# Mutations in an antibody Fv modelled against a RelE/StbE family toxin

The starting design was an antibody Fv modelled against a helical face and adjoining loop of its target, a RelE/StbE family type II toxin-antitoxin mRNA interferase toxin from Nephila pilipes. All structures and outcomes here were computed, and none was tested experimentally.

Target: MVLALHFATKRVRQSLHDFPVRIQRKFEDSLSLLRIDPFAGKRLTGKLAGYWSMRVTHSCRILYTFDSETLCVHRMAYHKRAYQ

Starting design: VH: EVQLQESGPSLVKPSQTLSLTCSVTGDSIANDYWSWIRKFPGNKLEYMGYILPTGSTSYHPSLKSRISITRDTSKNQHYLQLSSVTTEDTATYYCANLSLEYWGEGTLVTVSA VL: DIVLTQSPATLSVTPGDSVSLSCRASQSVDKSLHWYQQKSHESPRLLIKYASTRLSGIPSRFSGSGSGTDFTLSINSVETEDFGMYFCQQYSGGLFTFGGGTKLEIK

Co-folded model of the target and the binder:
Amino acid sequence: MVLALHFATKRVRQSLHDFPVRIQRKFEDSLSLLRIDPFAGKRLTGKLAGYWSMRVTHSCRILYTFDSETLCVHRMAYHKRAYQ
Amino acid sequence: EVQLQESGPSLVKPSQTLSLTCSVTGDSIANDYWSWIRKFPGNKLEYMGYILPTGSTSYHPSLKSRISITRDTSKNQHYLQLSSVTTEDTATYYCANLSLEYWGEGTLVTVSA
Amino acid sequence: DIVLTQSPATLSVTPGDSVSLSCRASQSVDKSLHWYQQKSHESPRLLIKYASTRLSGIPSRFSGSGSGTDFTLSINSVETEDFGMYFCQQYSGGLFTFGGGTKLEIK
Repeated sequence: MVLALHFATKRVRQSLHDFPVRIQRKFEDSLSLLRIDPFAGKRLTGKLAGYWSMRVTHSCRILYTFDSETLCVHRMAYHKRAYQ
Repeated sequence: EVQLQESGPSLVKPSQTLSLTCSVTGDSIANDYWSWIRKFPGNKLEYMGYILPTGSTSYHPSLKSRISITRDTSKNQHYLQLSSVTTEDTATYYCANLSLEYWGEGTLVTVSA
Repeated sequence: DIVLTQSPATLSVTPGDSVSLSCRASQSVDKSLHWYQQKSHESPRLLIKYASTRLSGIPSRFSGSGSGTDFTLSINSVETEDFGMYFCQQYSGGLFTFGGGTKLEIK
């Protein structure tokens, strides 16, 4: 059972290419793992309640949501920008 | 229906490299993620590592210097190599997909002089 | 590393009894906690994923509960085919760990 991958906007999908190739691979690997187990990330609270975050590197994060069929990526960014 | 089958030698001498093959039928290995697990005498399970479709690997820290997981998509096989084995590596070795929903039958490997 | 502690190590029961098996994580894993059964001479079999989601084909007498650090696998009215080892397993950030297992055996 592997969740379908969806990006919230075209810009979110394209943002992956803003990173160095080594980091792009780490995002892709993290997304593959989240499609198998979306609970492996961190559930967010407060103003971001309902969202989840996955650490890709020390400094990079994925902001996402999911349901029983789909993993939706809302942002791929360096940590300080992931929640803006 | 996905099926996995381990193959390789059942006896390996200390200091040698243990090499196992996992053959997959009913699906392509390019479509899933593949892992190796072992069960020690005494019923303890250890997750050894995995390989992703990108070719990226991740290994248990205690094995990182001795383990290699590779694949050949044209043969629909993935492989485990564990170098410098000792008697403490005696275990039943399983291959599985990453989510651990599909497992091979397991193969007992004994490390003995 | 996240440590999963299963208790009891062994549980001796008579068919028809209802039992609960415990798994405790050293840090929160939310619902990233999965349960496996391994009978003698068989490969492990996934029973429950995401703490409480039973896989297709798994008897309804098996149920899982919990979130965070404390998890329970319940077997309502144990049947003779249920004896064997039960393992919890978690996946967090690319690291997989198994609990030490609970042996369910006939009294």

Residues were numbered sequentially along each chain. The heavy chain lay along the target helix from Arg25 to Ile36, while the light chain surrounded target Asp37 and Phe39. Each mutant was made from, and compared with, the best design so far, termed the template.

## 1. Light Lys49 and Tyr91

The first mutant had arginine in place of light Lys49, a framework residue touching target Met1, and lysine in place of light Tyr91, which lay against target Leu33, Asp37 and Ala40. The pair was expected to enhance affinity and became the template. Arg49 still touched Met1, while Lys91 kept only Asp37. A positive charge may suit that acidic neighbour, but neither mutation could be credited alone.

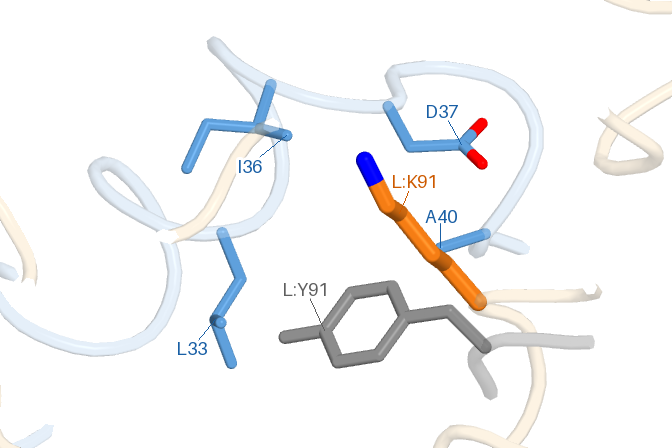
Lysine (orange) in place of light Tyr91 (gray), with target Leu33, Ile36, Asp37 and Ala40 (blue). Only one of the repeated predictions is pictured each time, with dashes for its possible hydrogen bonds; the text goes by what most predictions agree on, which may be fewer bonds.

## 2. Heavy Tyr33 and light Phe96

Isoleucine in place of heavy Tyr33, which rested on target Ser32 and Ile36, was combined with tryptophan in place of light Phe96, which grazed target Leu33. The mutant was expected to reduce affinity greatly and had no reliable binding pose. Either the branched isoleucine or the larger ring may have fitted poorly.

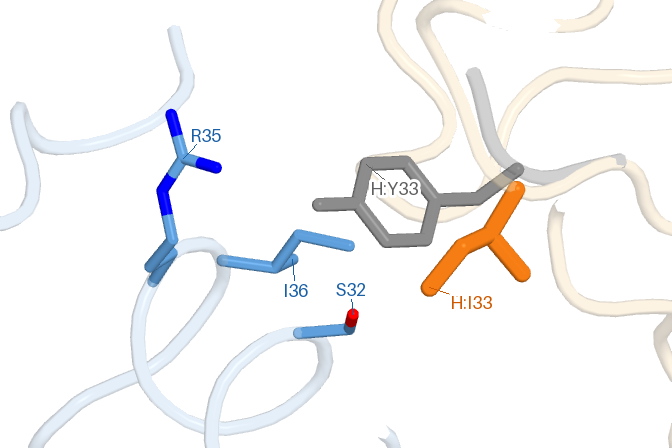
Isoleucine in place of heavy Tyr33, overlaid on the template pose near target Ser32, Arg35 and Ile36.

## 3. Light Arg49 and Phe96

This mutant carried asparagine in place of light Arg49, beside target Met1, and leucine in place of light Phe96, at the edge of target Leu33. A large reduction in affinity was expected, and the complex could not be modelled with confidence. Both side chains became smaller, perhaps leaving gaps, but their effects were inseparable.

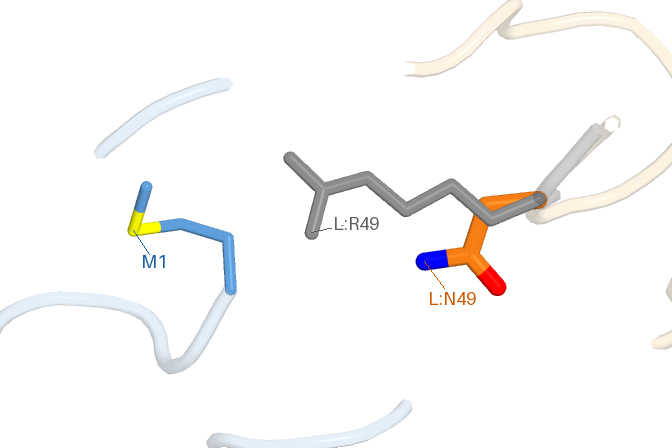
Asparagine in place of light Arg49, overlaid on the template pose near target Met1.

## 4. Heavy Ser56

Arginine was introduced in place of heavy Ser56, which hydrogen-bonded to target Asp29. This was expected to reduce affinity sharply, and no dependable pose emerged. Although arginine can pair with aspartate, it was probably too long here and may have been repelled by target Arg25.

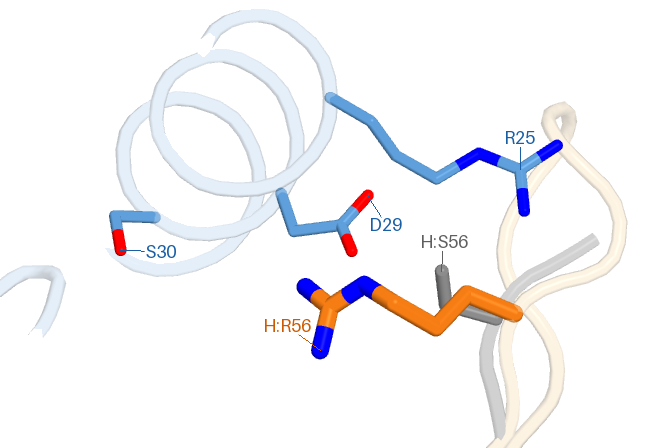
Arginine in place of heavy Ser56, overlaid on the template pose near target Arg25, Asp29 and Ser30.

## 5. Heavy Tyr33

Serine in place of heavy Tyr33 removed the ring that lay on target Ser32 and Ile36. The mutation was expected to enhance affinity greatly and was carried forward. The new serine made no persistent target contact, but heavy Ser99 now met Ile36. Removing bulk may have let CDR-H3 settle against the helix.

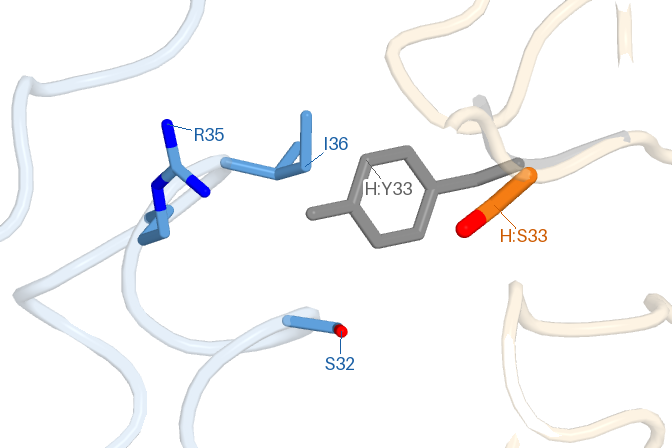
Serine in place of heavy Tyr33, with target Ser32, Arg35 and Ile36.

## 6. Heavy Leu52

Next came isoleucine in place of heavy Leu52, which leaned on target Asp29. Despite their similarity, the exchange was expected to reduce affinity greatly, and the pose became uncertain. Isoleucine branches closer to the backbone, which may have disturbed the fit of CDR-H2.

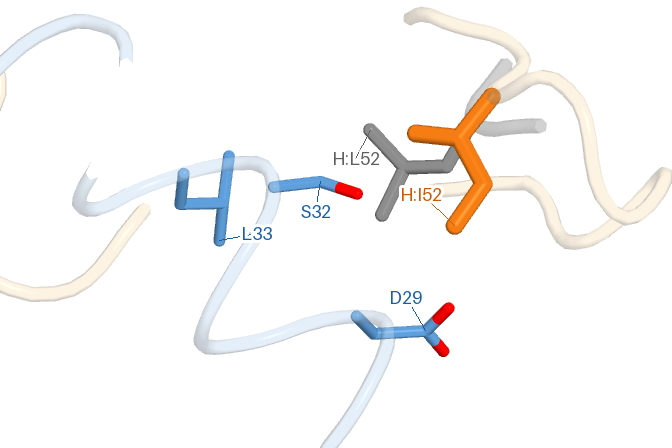
Isoleucine in place of heavy Leu52, overlaid on the template pose near target Asp29, Ser32 and Leu33.

## 7. Heavy Tyr50

Phenylalanine in place of heavy Tyr50 removed the hydroxyl from a ring that contacted target Leu33. The expected reduction in affinity was large, with no trustworthy pose. The contacts did not explain this, since the hydroxyl had no identified hydrogen bond to the target.

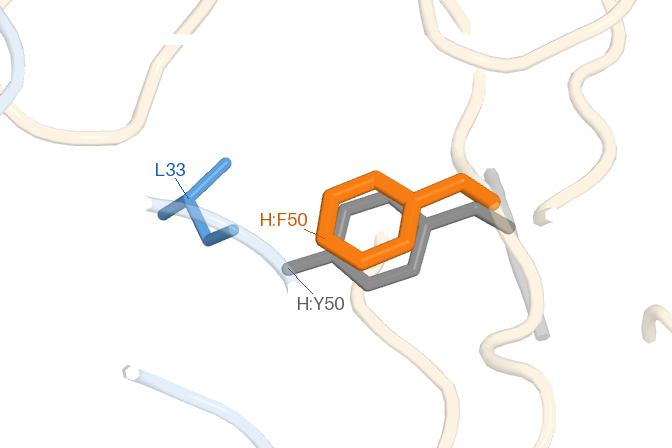
Phenylalanine in place of heavy Tyr50, with target Leu33.

## 8. Light Ser32

Light Ser32 hydrogen-bonded to target Asp37 and touched target Phe39. Asparagine in its place was expected to reduce affinity substantially, leaving the binding mode unresolved. An amide can also donate hydrogen bonds, but this site may have had room only for a small side chain.

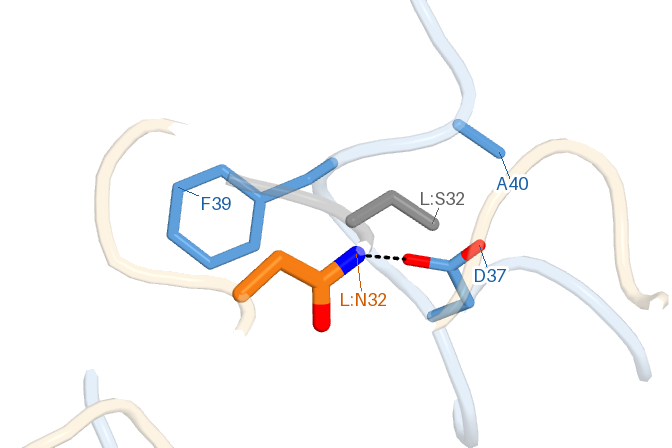
Asparagine in place of light Ser32, with target Asp37, Phe39 and Ala40.

## 9. Heavy Thr54

Aspartate was tried in place of heavy Thr54, which hydrogen-bonded to target Asp29 and, through its backbone, to target Arg25, against which it also packed. Affinity was expected to fall steeply, and no convincing pose was found. Exchanging a hydroxyl donor for a carboxylate probably set two negative charges against each other at Asp29.

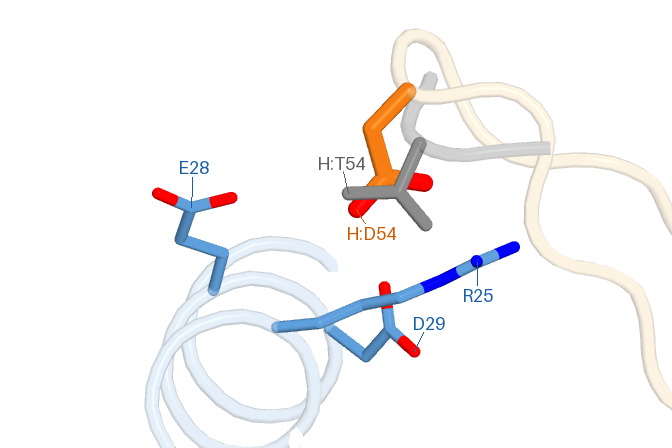
Aspartate in place of heavy Thr54, overlaid on the template pose near target Arg25, Glu28 and Asp29.

## 10. Light Lys31

Aspartate in place of light Lys31 reversed the charge of a residue lying against target Phe39. It was expected to reduce affinity greatly, and the Fv could not be placed reliably. Lysine's long hydrocarbon stem can cover an aromatic ring, which a short carboxylate probably could not.

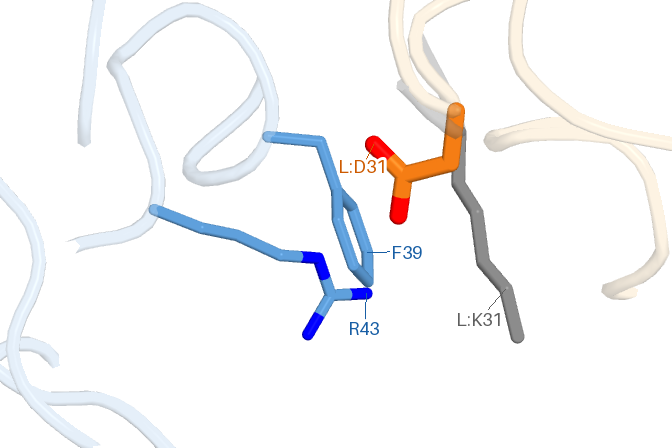
Aspartate in place of light Lys31, overlaid on the template pose near target Phe39 and Arg43.

## 11. Heavy Leu98

This mutant had tyrosine in place of heavy Leu98, a CDR-H3 neighbour of target Ile36. A large reduction in affinity was expected. The tyrosine touched target Leu33, Ile36 and Asp37 and hydrogen-bonded to the last, but the pose shifted. Heavy Tyr50, Thr54 and Ser99 lost their packing on target Leu33, Arg25 and Ile36, respectively. New contacts, including heavy Leu52 with Leu33 and heavy Pro53 with Ile36, apparently did not compensate for the displacement.

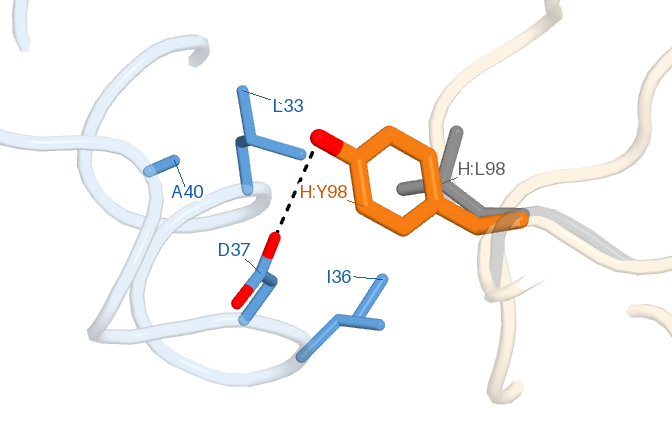
Tyrosine in place of heavy Leu98, with the old binder overlaid on the new pose near target Leu33, Ile36, Asp37 and Ala40.

## 12. Light Ser92

Lysine was introduced in place of light Ser92, which only brushed target Ala40. This was expected to enhance affinity, and the mutant became the template. Lys92 lay against Ala40 and hydrogen-bonded to the backbone of target Phe39 and Gly41, probably because its length brought an amino group within reach of their carbonyls. Meanwhile, light Asp30 lost a salt bridge to target Arg43 and gained contact with Phe39.

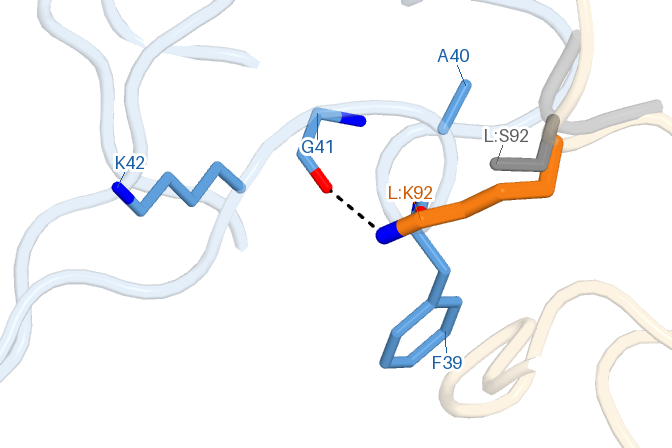
Lysine in place of light Ser92, with target Phe39, Ala40, Gly41 and Lys42.

## 13. Light Lys31 and Arg49

Aspartate in place of light Lys31, next to target Phe39, was paired with lysine in place of light Arg49, next to target Met1. Together they were expected to reduce affinity greatly, and no reliable pose resulted. The aspartate alone had done as much in an earlier template, so it was the likelier cause.

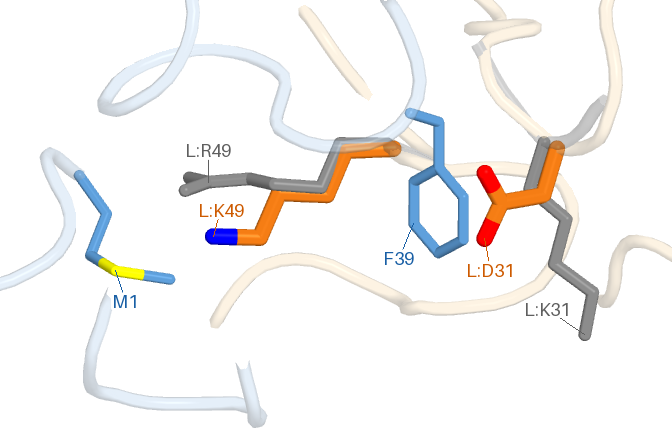
Lysine in place of light Arg49 and aspartate in place of light Lys31, overlaid on the template pose near target Met1 and Phe39.

## 14. Light Lys91

Phenylalanine was tried in place of light Lys91, which contacted target Asp37. It was expected to reduce affinity. The ring touched target Ile36 as well as Asp37, while light Asp30 lost contact with target Phe39. As with the first mutant, the result suggested that a positive charge suited Asp37 better than an aromatic ring, although no salt bridge was identified.

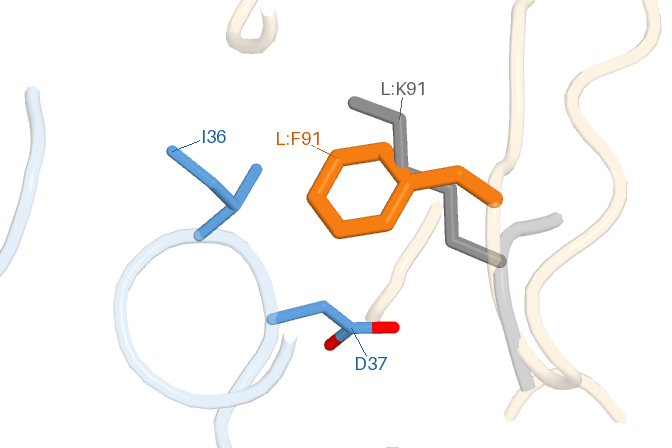
Phenylalanine in place of light Lys91, with target Ile36 and Asp37.

## 15. Heavy Ser56 and light Tyr50

This mutant combined aspartate in place of heavy Ser56, then hydrogen-bonded to target Arg25 and Asp29, with asparagine in place of light Tyr50, which hydrogen-bonded to the backbone of target Ile36 and covered target Asp37, Pro38 and Phe39. It was expected to reduce affinity greatly and yielded no dependable pose. Repulsion from Asp29, loss of the broad aromatic contact, or both could have been responsible.

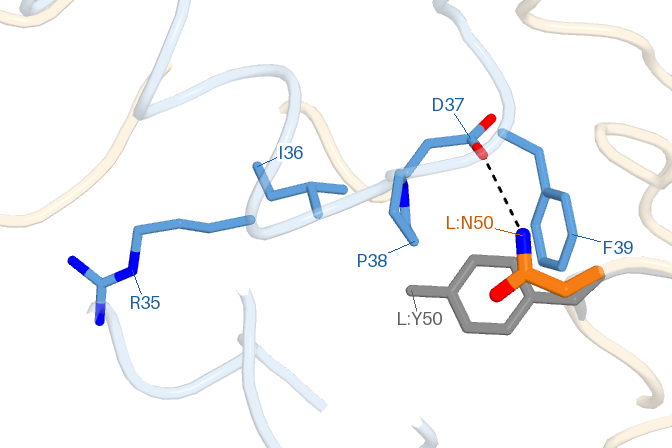
Asparagine in place of light Tyr50, overlaid on the template pose near target Ile36, Asp37, Pro38 and Phe39.

## The final design and the target's preferences

The best design was mutant 12, carrying heavy Ser33 and light Arg49, Lys91 and Lys92. Its interface was modelled with confidence, and it was expected to enhance affinity greatly over the start.

Final design: VH: EVQLQESGPSLVKPSQTLSLTCSVTGDSIANDSWSWIRKFPGNKLEYMGYILPTGSTSYHPSLKSRISITRDTSKNQHYLQLSSVTTEDTATYYCANLSLEYWGEGTLVTVSA VL: DIVLTQSPATLSVTPGDSVSLSCRASQSVDKSLHWYQQKSHESPRLLIRYASTRLSGIPSRFSGSGSGTDFTLSINSVETEDFGMYFCQQKKGGLFTFGGGTKLEIK

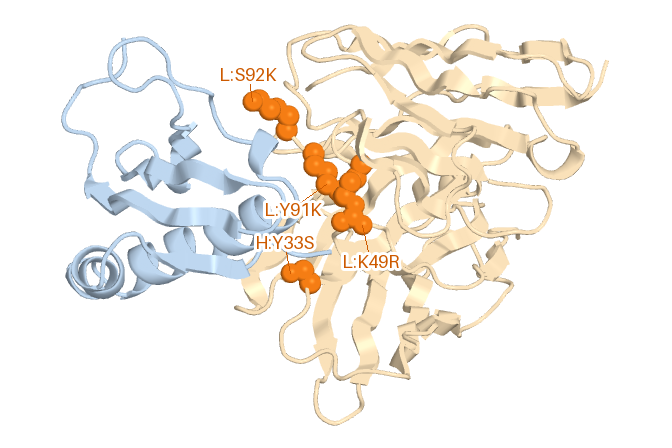
The final complex, with the target pale blue, the binder pale orange and side chains differing from the start as orange spheres.

Along the target helix, the predictions favored small hydroxyl residues at heavy 54 and 56 for target Arg25 and Asp29, with leucine at heavy 52 and tyrosine at heavy 50, the latter against target Leu33. Target Ile36 was best served by heavy Leu98 and Ser99, with a small serine at heavy 33.

At the target loop, they favored hydrogen bonds from light Ser32 and His34 to target Asp37, with light Lys91 alongside. Light Lys31 and Tyr50 covered target Phe39, and light Lys92 supplied a long donor for the adjacent backbone. They disfavored acidic residues at heavy 54 and light 31, larger side chains at heavy 56, heavy 98 and light 32, and even conservative exchanges at heavy 50 and 52.